Substitutions in a nanobody against a DUF1266 protein

The target was a DUF1266 domain-containing protein from Bacillota: MSREELTKIIMDLFKTNKSVEAKLNLIFGGEDYGTTLLEKYKKRMYKIFNPSDIVRTGFSLEEAQRALSEFADICDSGRWYGDLALYFAECATDFTMCYGDINEKFYDVLGDAYHDAIVIAGKDEELYQLWKDRLEYILHEFSGFGWGMGDYITEEYYSLPWIEEE

The starting nanobody, numbered sequentially along its chain, was: EVQLQASGGGFVQPGGSLRLSCAASGSTISRYPVGWFRQAPGKEREFVSAIPAGPGGRSYYADSVKGRFTISRDNSKNTVYLQMNSLRAEDTATYYCAPFTIVDGQVEYDYWGQGTQVTVSS

Co-folded model of the target and the binder:
């Protein structure tokens, strides 16, 4: 494959695929691009969990999961993905406080997002410190909560290497 | 199971105001998201407004009442209110309040108590 053929393929992918465009911009655009993209996805996530008329339109967990997975494809399991996964869990926590118990699938998905944030924070103490209040908010709100979430969130939080073992 | 009772209806002239109350008996209303509905004779029950249980939650309004109606919660009085301003003849209906839940992504209502009649006429 010639250099010209490869360049054309790359340019065609960049022009026709938002995910490829975002990933390349994140690689070369630095922290400012990553922060801007993260805030765009947080606004989308917020709107999904806070629809203008939940009675008429309902709530779609699938749309929230799609937003998270799209961002994951762009960011790999890095700091920006972890921040959005934690934000997903925060939005779902607030949703629970507003509307009560939802269902098992909802809490499995919330727990998975929290787990992803915990894993990432476990590899980087500075990220843990940055996210500490957000992680502890979810821990506090699910204390004593059913569906196994109280125990699960507690086990996840206290699995972090930065938490005192003794 | 919470039981909710709507009250405060009456006769009012077009352009007037009424405040409806939704009171819980034997339970704490602060734990429940609450919806208001109305039904005119021969028509289907229609959504009016809803208020979530937790702080920071957003209240919801049907397009036909936005800007005229305000839903609020007073936990010290164990009551949810619907302030209705700029009333029109088409607001004439029996008004009901009910707790609701989210089932499979959709709002579901557990039961309906007796309503309170609102009549807007000159």
């Amino acid at each position: 494959m010639s250099r010209e053929e490869l360049t054309k393929i790359i340019m065609d992918l960049f022009k026709t695929n938002k995910s490829v465009e975002a990933k390349l911009n994140l690689i070369f655009g630095g922290e400012d691009y990553g922060t801007t993209l993260l805030e765009k996805y947080k606004k989308r996530m917020y709107k999904i969990f806070n629809p203008s008329d939940i009675v008429r339109t309902g709530f779609s967990l699938e749309e929230a999961q799609r937003a998270l997975s799209e961002f994951a494809d762009i960011c790999d399991s890095g700091r920006w993905y972890g921040d959005l996964a934690l934000y997903f869990a925060e939005c779902a926590t607030d949703f629970t406080m507003c509307y009560g118990d939802i269902n098992e699938k909802f809490y499995d998905v919330l727990g998975d997002a929290y787990h992803d944030a915990i894993v990432i924070a476990g590899k980087d103490e500075e990220l843990y410190q940055l996210w500490k209040d957000r992680l502890e908010y979810i821990l506090h709100e699910f204390s004593g909560f059913g569906w196994g979430m109280g125990d699960y969130i507690t086990e996840e939080y206290y699995s972090l290497p930065w938490i005192e073992e003794e | 199971e919470v039981q909710l009772q709507a009250s405060g209806g009456g006769f009012v002239q077009p352009g007037g105001s009424l405040r409806l109350s939704c009171a819980a008996s034997g339970s704490t209303i602060s734990r429940y998201p609450v919806g208001w509905f109305r039904q005119a004779p021969g028509k289907e029950r229609e959504f009016v407004s809803a208020i979530p249980a937790g702080p920071g939650g957003r209240s919801y309004y049907a397009d036909s009442v936005k800007g005229r109606f305000t839903i609020s919660r007073d936990n010290s009085k164990n009551t949810v209110y619907l302030q209705m301003n700029s009333l029109r003849a088409e607001d004439t209906a029996t008004y009901y309040c009910a707790p609701f839940t989210i089932v499979d992504g959709q709002v579901e209502y557990d039961y309906w108590g007796q309503g309170t009649q609102v009549t807007v006429s000159s």

All structures and changes in binding described here came from computation, not measurement.

The first candidate combined P33R, R58K, G105Y and Q106T. In the starting binder, Pro33 rested against target Tyr99, Arg58 and Gly105 hydrogen-bonded to the backbones of target Asn50 and Phe59, respectively, and Gln106 grazed target Thr57 and Gly58. Predicted affinity fell. No reliable pose emerged, and no single substitution could be blamed.

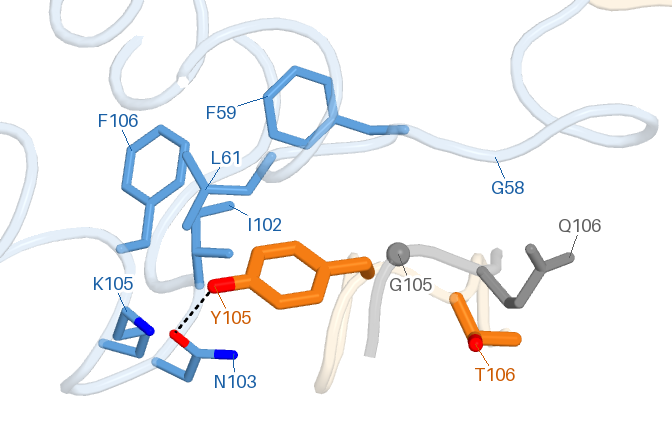
G105Y and Q106T are shown near target Gly58, Phe59 and Leu61, with old side chains gray, new ones orange and target residues blue. Dashes in these pictures mark polar contacts in a single prediction; the text counts only contacts that most of the models share.

G54Q and G105D replaced two binder glycines whose backbones hydrogen-bonded to those of target Met97 and Phe59. This pair was expected to give a weaker binder. Its placement was uncertain, leaving open whether either bond survived.

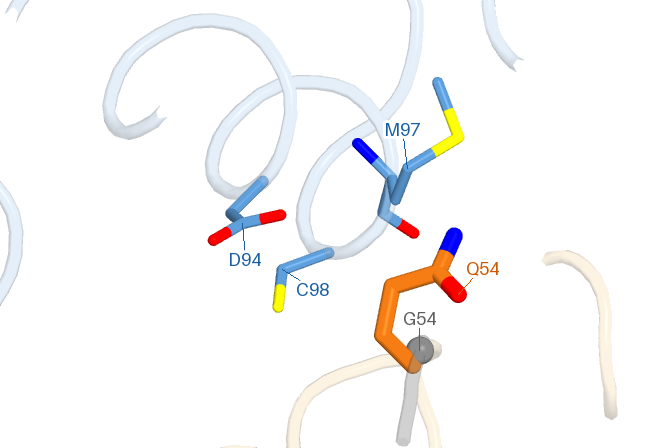
G54Q is overlaid on the earlier design's pose beside target Asp94, Met97 and Cys98.

Next came G105D alone, at the CDR3 glycine bonded to target Phe59. Predicted affinity dropped, with no dependable pose. Glycine fits tight spaces and unusual backbone angles, so aspartate may have crowded the site or strained the loop.

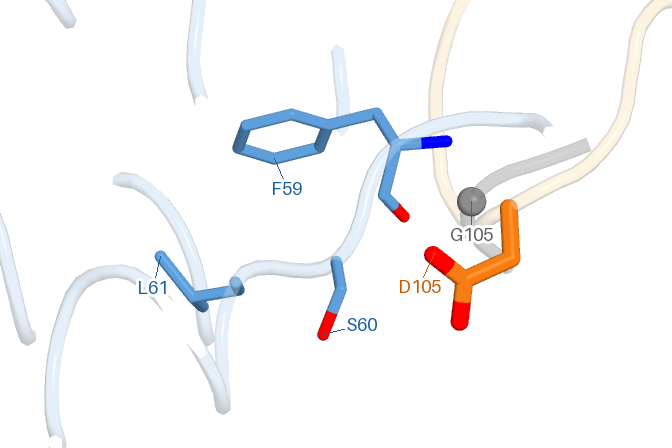
G105D is overlaid on the earlier design's pose near target Phe59, Ser60 and Leu61.

Another candidate carried P52N, R58K, F100Y and G105N. Binder Pro52 lay against target Cys98 and Tyr99, Phe100 also met Tyr99, and Arg58 and Gly105 bonded to the target backbone. The result was a weaker predicted binder that could not be placed with confidence. Added polarity around target Tyr99 or the loss of the glycine might have been responsible.

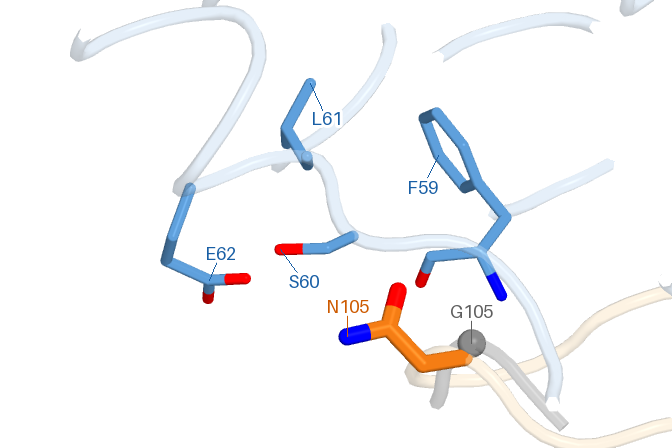
G105N appears with target Phe59, Ser60, Leu61 and Glu62.

I102Y changed a CDR3 isoleucine nestled among target Ile54, Phe95 and Tyr99. Computed affinity declined. The new contacts were unresolved, but a long aromatic side chain with a polar tip plausibly fitted this hydrophobic patch less well than compact isoleucine.

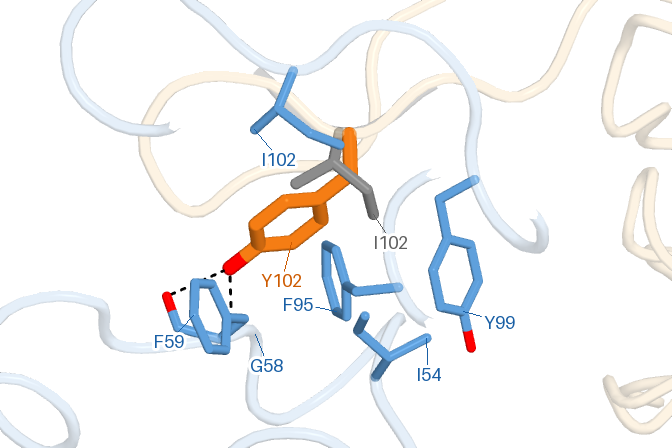
I102Y is shown among target Ile54, Phe59, Phe95 and Tyr99.

P33A, G54R, G105I and Y109R arrived together. Binder Pro33 touched target Tyr99, the glycines bonded to target Met97 and Phe59, and Tyr109 brushed target Val55. Binding was expected to weaken. There was no trustworthy pose to explain why, although losing Gly105 was again a possible cause.

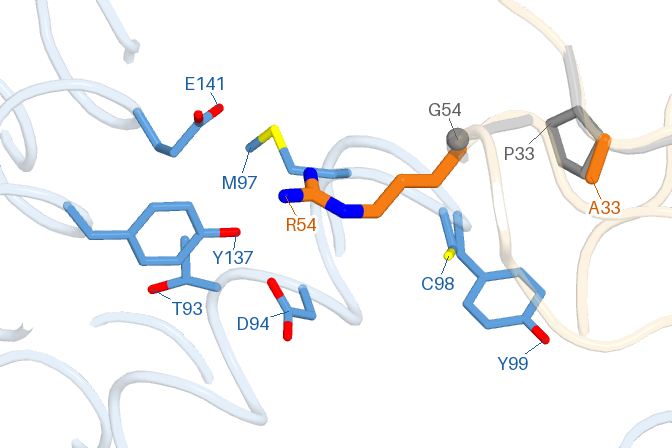
G54R and P33A are overlaid on the earlier design's pose near target Asp94, Met97, Cys98 and Tyr99.

R58L removed the CDR2 arginine that hydrogen-bonded to the backbone of target Asn50. It lowered predicted affinity and left the pose uncertain. A leucine side chain cannot donate a hydrogen bond, so the position may have needed arginine's polarity or reach.

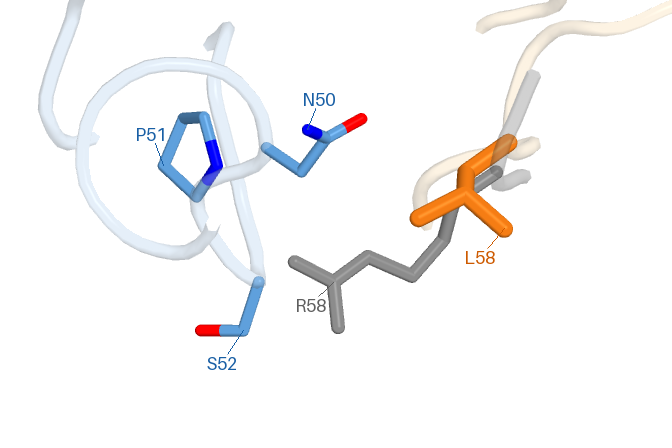
R58L appears beside target Asn50, Pro51 and Ser52.

The next candidate joined P33S, G57A, I102K and G105D. Binder Pro33 met target Tyr99, Gly57 skimmed target Cys98, Ile102 occupied the hydrophobic patch, and Gly105 bonded to target Phe59. Predicted affinity fell, and no convincing complex emerged. G105D had already been unfavorable alone, and a charged lysine among nonpolar residues may have added to the cost.

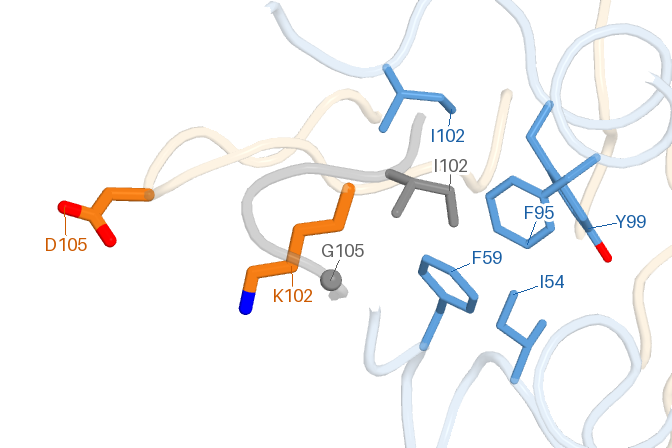
I102K and G105D are overlaid on the earlier design's pose with target Ile54, Phe59, Phe95 and Tyr99.

F100L and V107I altered two CDR3 contacts, Phe100 against target Tyr99 and Val107 against target Ile54 and Val55. The candidate was expected to be a weaker binder, so the starting design remained the incumbent, the best so far. Its pose was unreliable, but since both replacements were hydrophobic, shape probably mattered too.

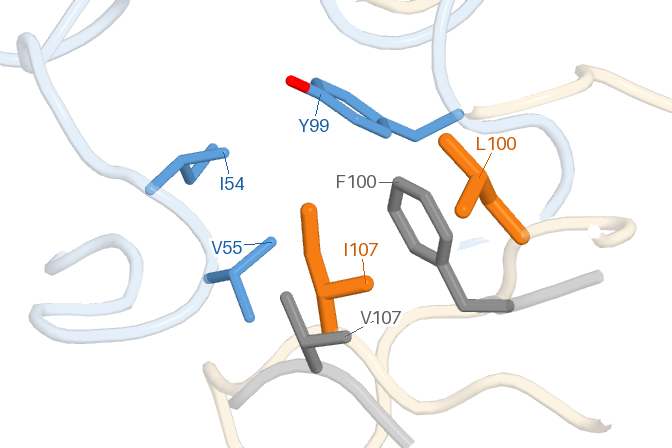
V107I and F100L are shown with target Ile54, Val55 and Tyr99.

P52V, A53I, G54R and F100W followed. Binder Pro52 touched target Cys98 and Tyr99, Ala53 and Gly54 made backbone hydrogen bonds to target Cys98 and Met97, respectively, and Phe100 leaned on target Tyr99. Predicted affinity rose, and all four substitutions entered the new incumbent.

Binder Val52 kept proline's contacts, while Ile53 retained the backbone bond and added packing against target Cys98 and Tyr99. Arg54 exchanged its predecessor's backbone bond for a salt bridge to target Asp94 and contact with Met97 and Cys98. Trp100 reached both target Tyr99 and Ile54. Elsewhere, binder Ile102 lost target Ile54, and binder Tyr60 traded target Ser52 for Val55. Larger side chains may have covered the target's helical surface more fully, though none could be credited individually.

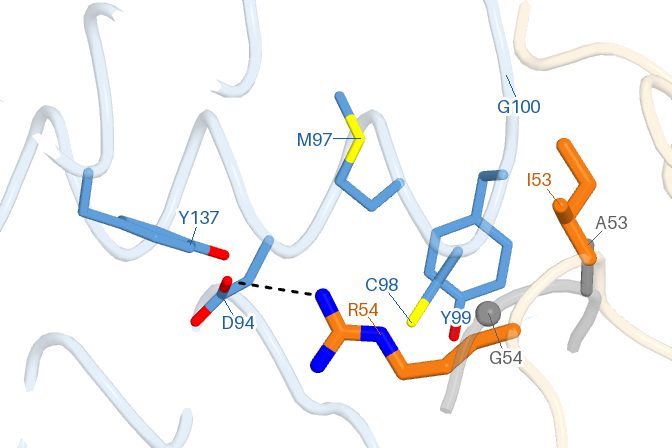
G54R and A53I appear beside target Asp94, Met97, Cys98 and Tyr99.

On that background, P33N and R54Q replaced the CDR1 proline touching target Tyr99 and the arginine paired with target Asp94. This candidate was expected to be a stronger binder, and both substitutions were kept. Asn33 hydrogen-bonded to the backbone of target Tyr99. Gln54 gave up the salt bridge but still touched target Met97 and Cys98, and formed a backbone bond with the latter. Contact with target Ile54 passed from binder Trp100 back to Ile102. The new hydrogen bonds may have outweighed the lost charge pair.

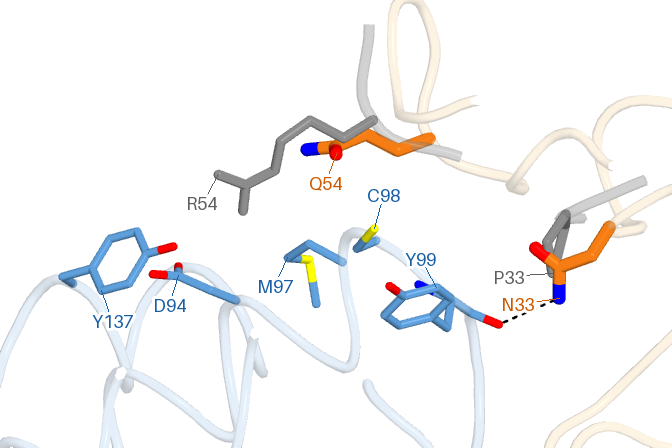
R54Q and P33N are shown near target Asp94, Met97, Cys98 and Tyr99.

N33Y, I102M, D104E and G105F were then combined. Binder Asn33 and Gly105 bonded to the target backbone, Ile102 sat against target Ile54, Phe95 and Tyr99, and Asp104 only just reached target Asn103. Predicted affinity fell sharply. No credible pose was found, though aromatic bulk at two hydrogen-bonding positions could have disrupted the fit.

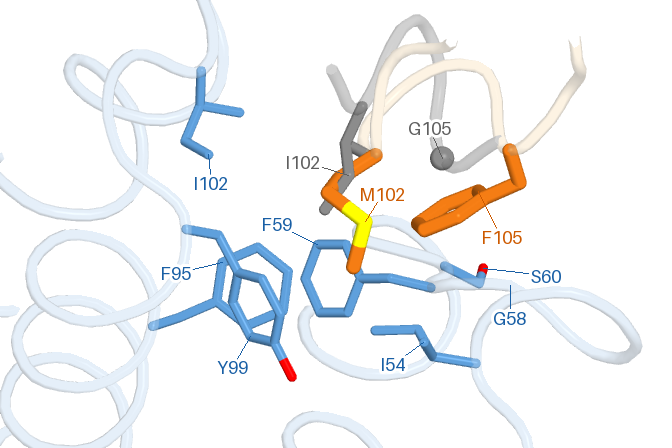
I102M and G105F appear among target Ile54, Phe59, Phe95 and Tyr99.

N33P, V52P and Q54G restored three starting residues, accompanied by Y109F. In the incumbent, Asn33 bonded to target Tyr99, Val52 touched target Cys98 and Tyr99, Gln54 engaged target Met97 and Cys98, and Tyr109 grazed target Val55. Weaker binding was predicted. Pro33 and Gly54 made only glancing contact, Pro52 kept just target Tyr99, and Phe109 stayed peripheral. Binder Ile102 also lost target Ile54. The two missing hydrogen bonds and thinner packing offered a likely explanation.

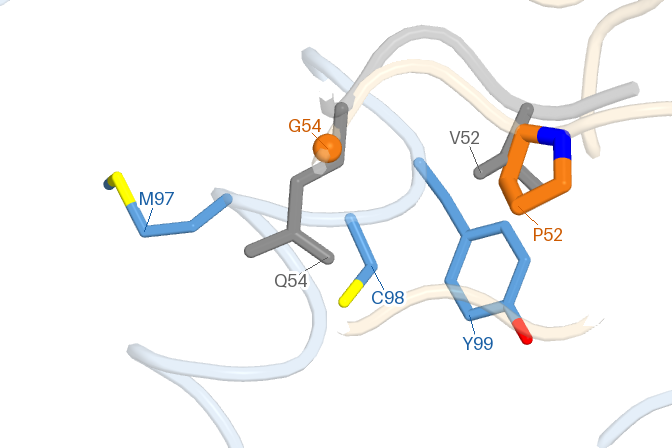
V52P and Q54G are shown against target Met97, Cys98 and Tyr99.

I102L and G105K changed the binder isoleucine in the hydrophobic patch and the glycine bonded to target Phe59. The candidate was expected to be a far weaker binder. With no reliable pose, the effects could not be separated, but the result matched the losses seen whenever Gly105 was replaced.

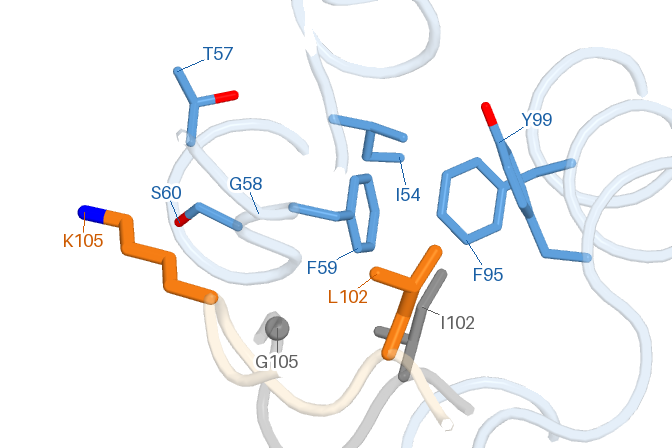
I102L and G105K appear near target Ile54, Phe59, Phe95 and Tyr99.

V52P alone replaced the incumbent's valine against target Cys98 and Tyr99. Predicted affinity rose, and the substitution was retained. Pro52 touched the same two residues. Binder Arg58 gained packing against target Cys98 as Gln54 lost it, binder Ile102 lost target Ile54, and binder Lys66 approached the similarly charged target Arg56. These mixed changes did not clearly explain the gain, although proline may have steadied CDR2. The result suggested that valine had been carried along by better substitutions, and that the earlier loss involving V52P came from its companions.

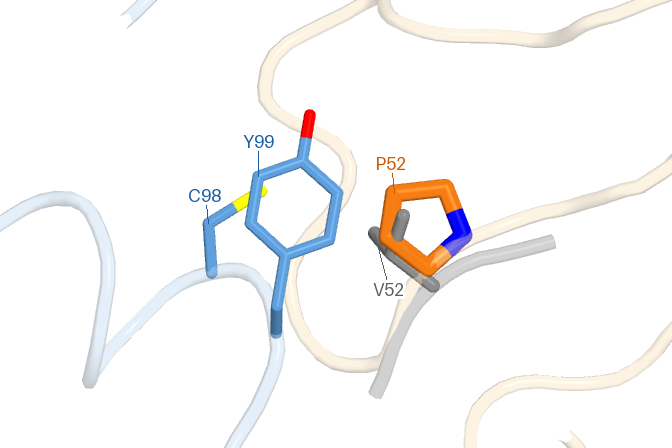
V52P is shown beside target Cys98 and Tyr99.

The best design overall carried P33N, A53I, G54Q and F100W relative to the start. It was expected to be a far stronger binder, although confidence in its modelled interface was only moderate. Its sequence was: EVQLQASGGGFVQPGGSLRLSCAASGSTISRYNVGWFRQAPGKEREFVSAIPIQPGGRSYYADSVKGRFTISRDNSKNTVYLQMNSLRAEDTATYYCAPWTIVDGQVEYDYWGQGTQVTVSS

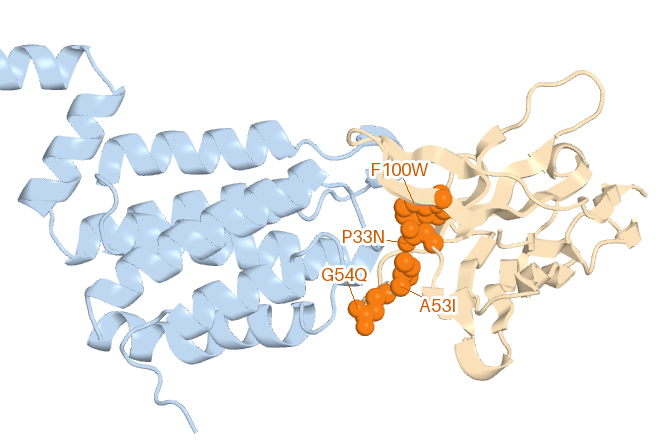
The final complex is shown with the target pale blue, the binder pale orange and the side chains changed by P33N, A53I, G54Q and F100W as orange spheres.

The predictions favored a binder that surrounded target Met97, Cys98 and Tyr99 with close packing and hydrogen bonds. Binder Asn33 offered a small amide to the target backbone, Pro52 supplied a rigid nonpolar ring, and Ile53 and Gln54 bonded through their backbones to target Cys98. Aromatic Trp100 lay against target Tyr99, to which Tyr60 hydrogen-bonded. The four retained substitutions were supported only in groups, whereas single changes favored proline over valine at binder position 52 and arginine over leucine at 58. In the final model, Arg58 touched target Cys98 and no longer bonded to Asn50.

The models also favored compact, hydrophobic binder Ile102 against target Phe95 and Tyr99, and binder Gly105 against the backbone of target Phe59. Binder Phe47, Tyr60 and Val107 together covered target Ile54 and Val55, and binder Asp63 formed a salt bridge with target Arg56, though none of these was tested alone. The changes to avoid were tyrosine at binder position 102, leucine at 58, and aspartate, or probably any other side chain, at 105.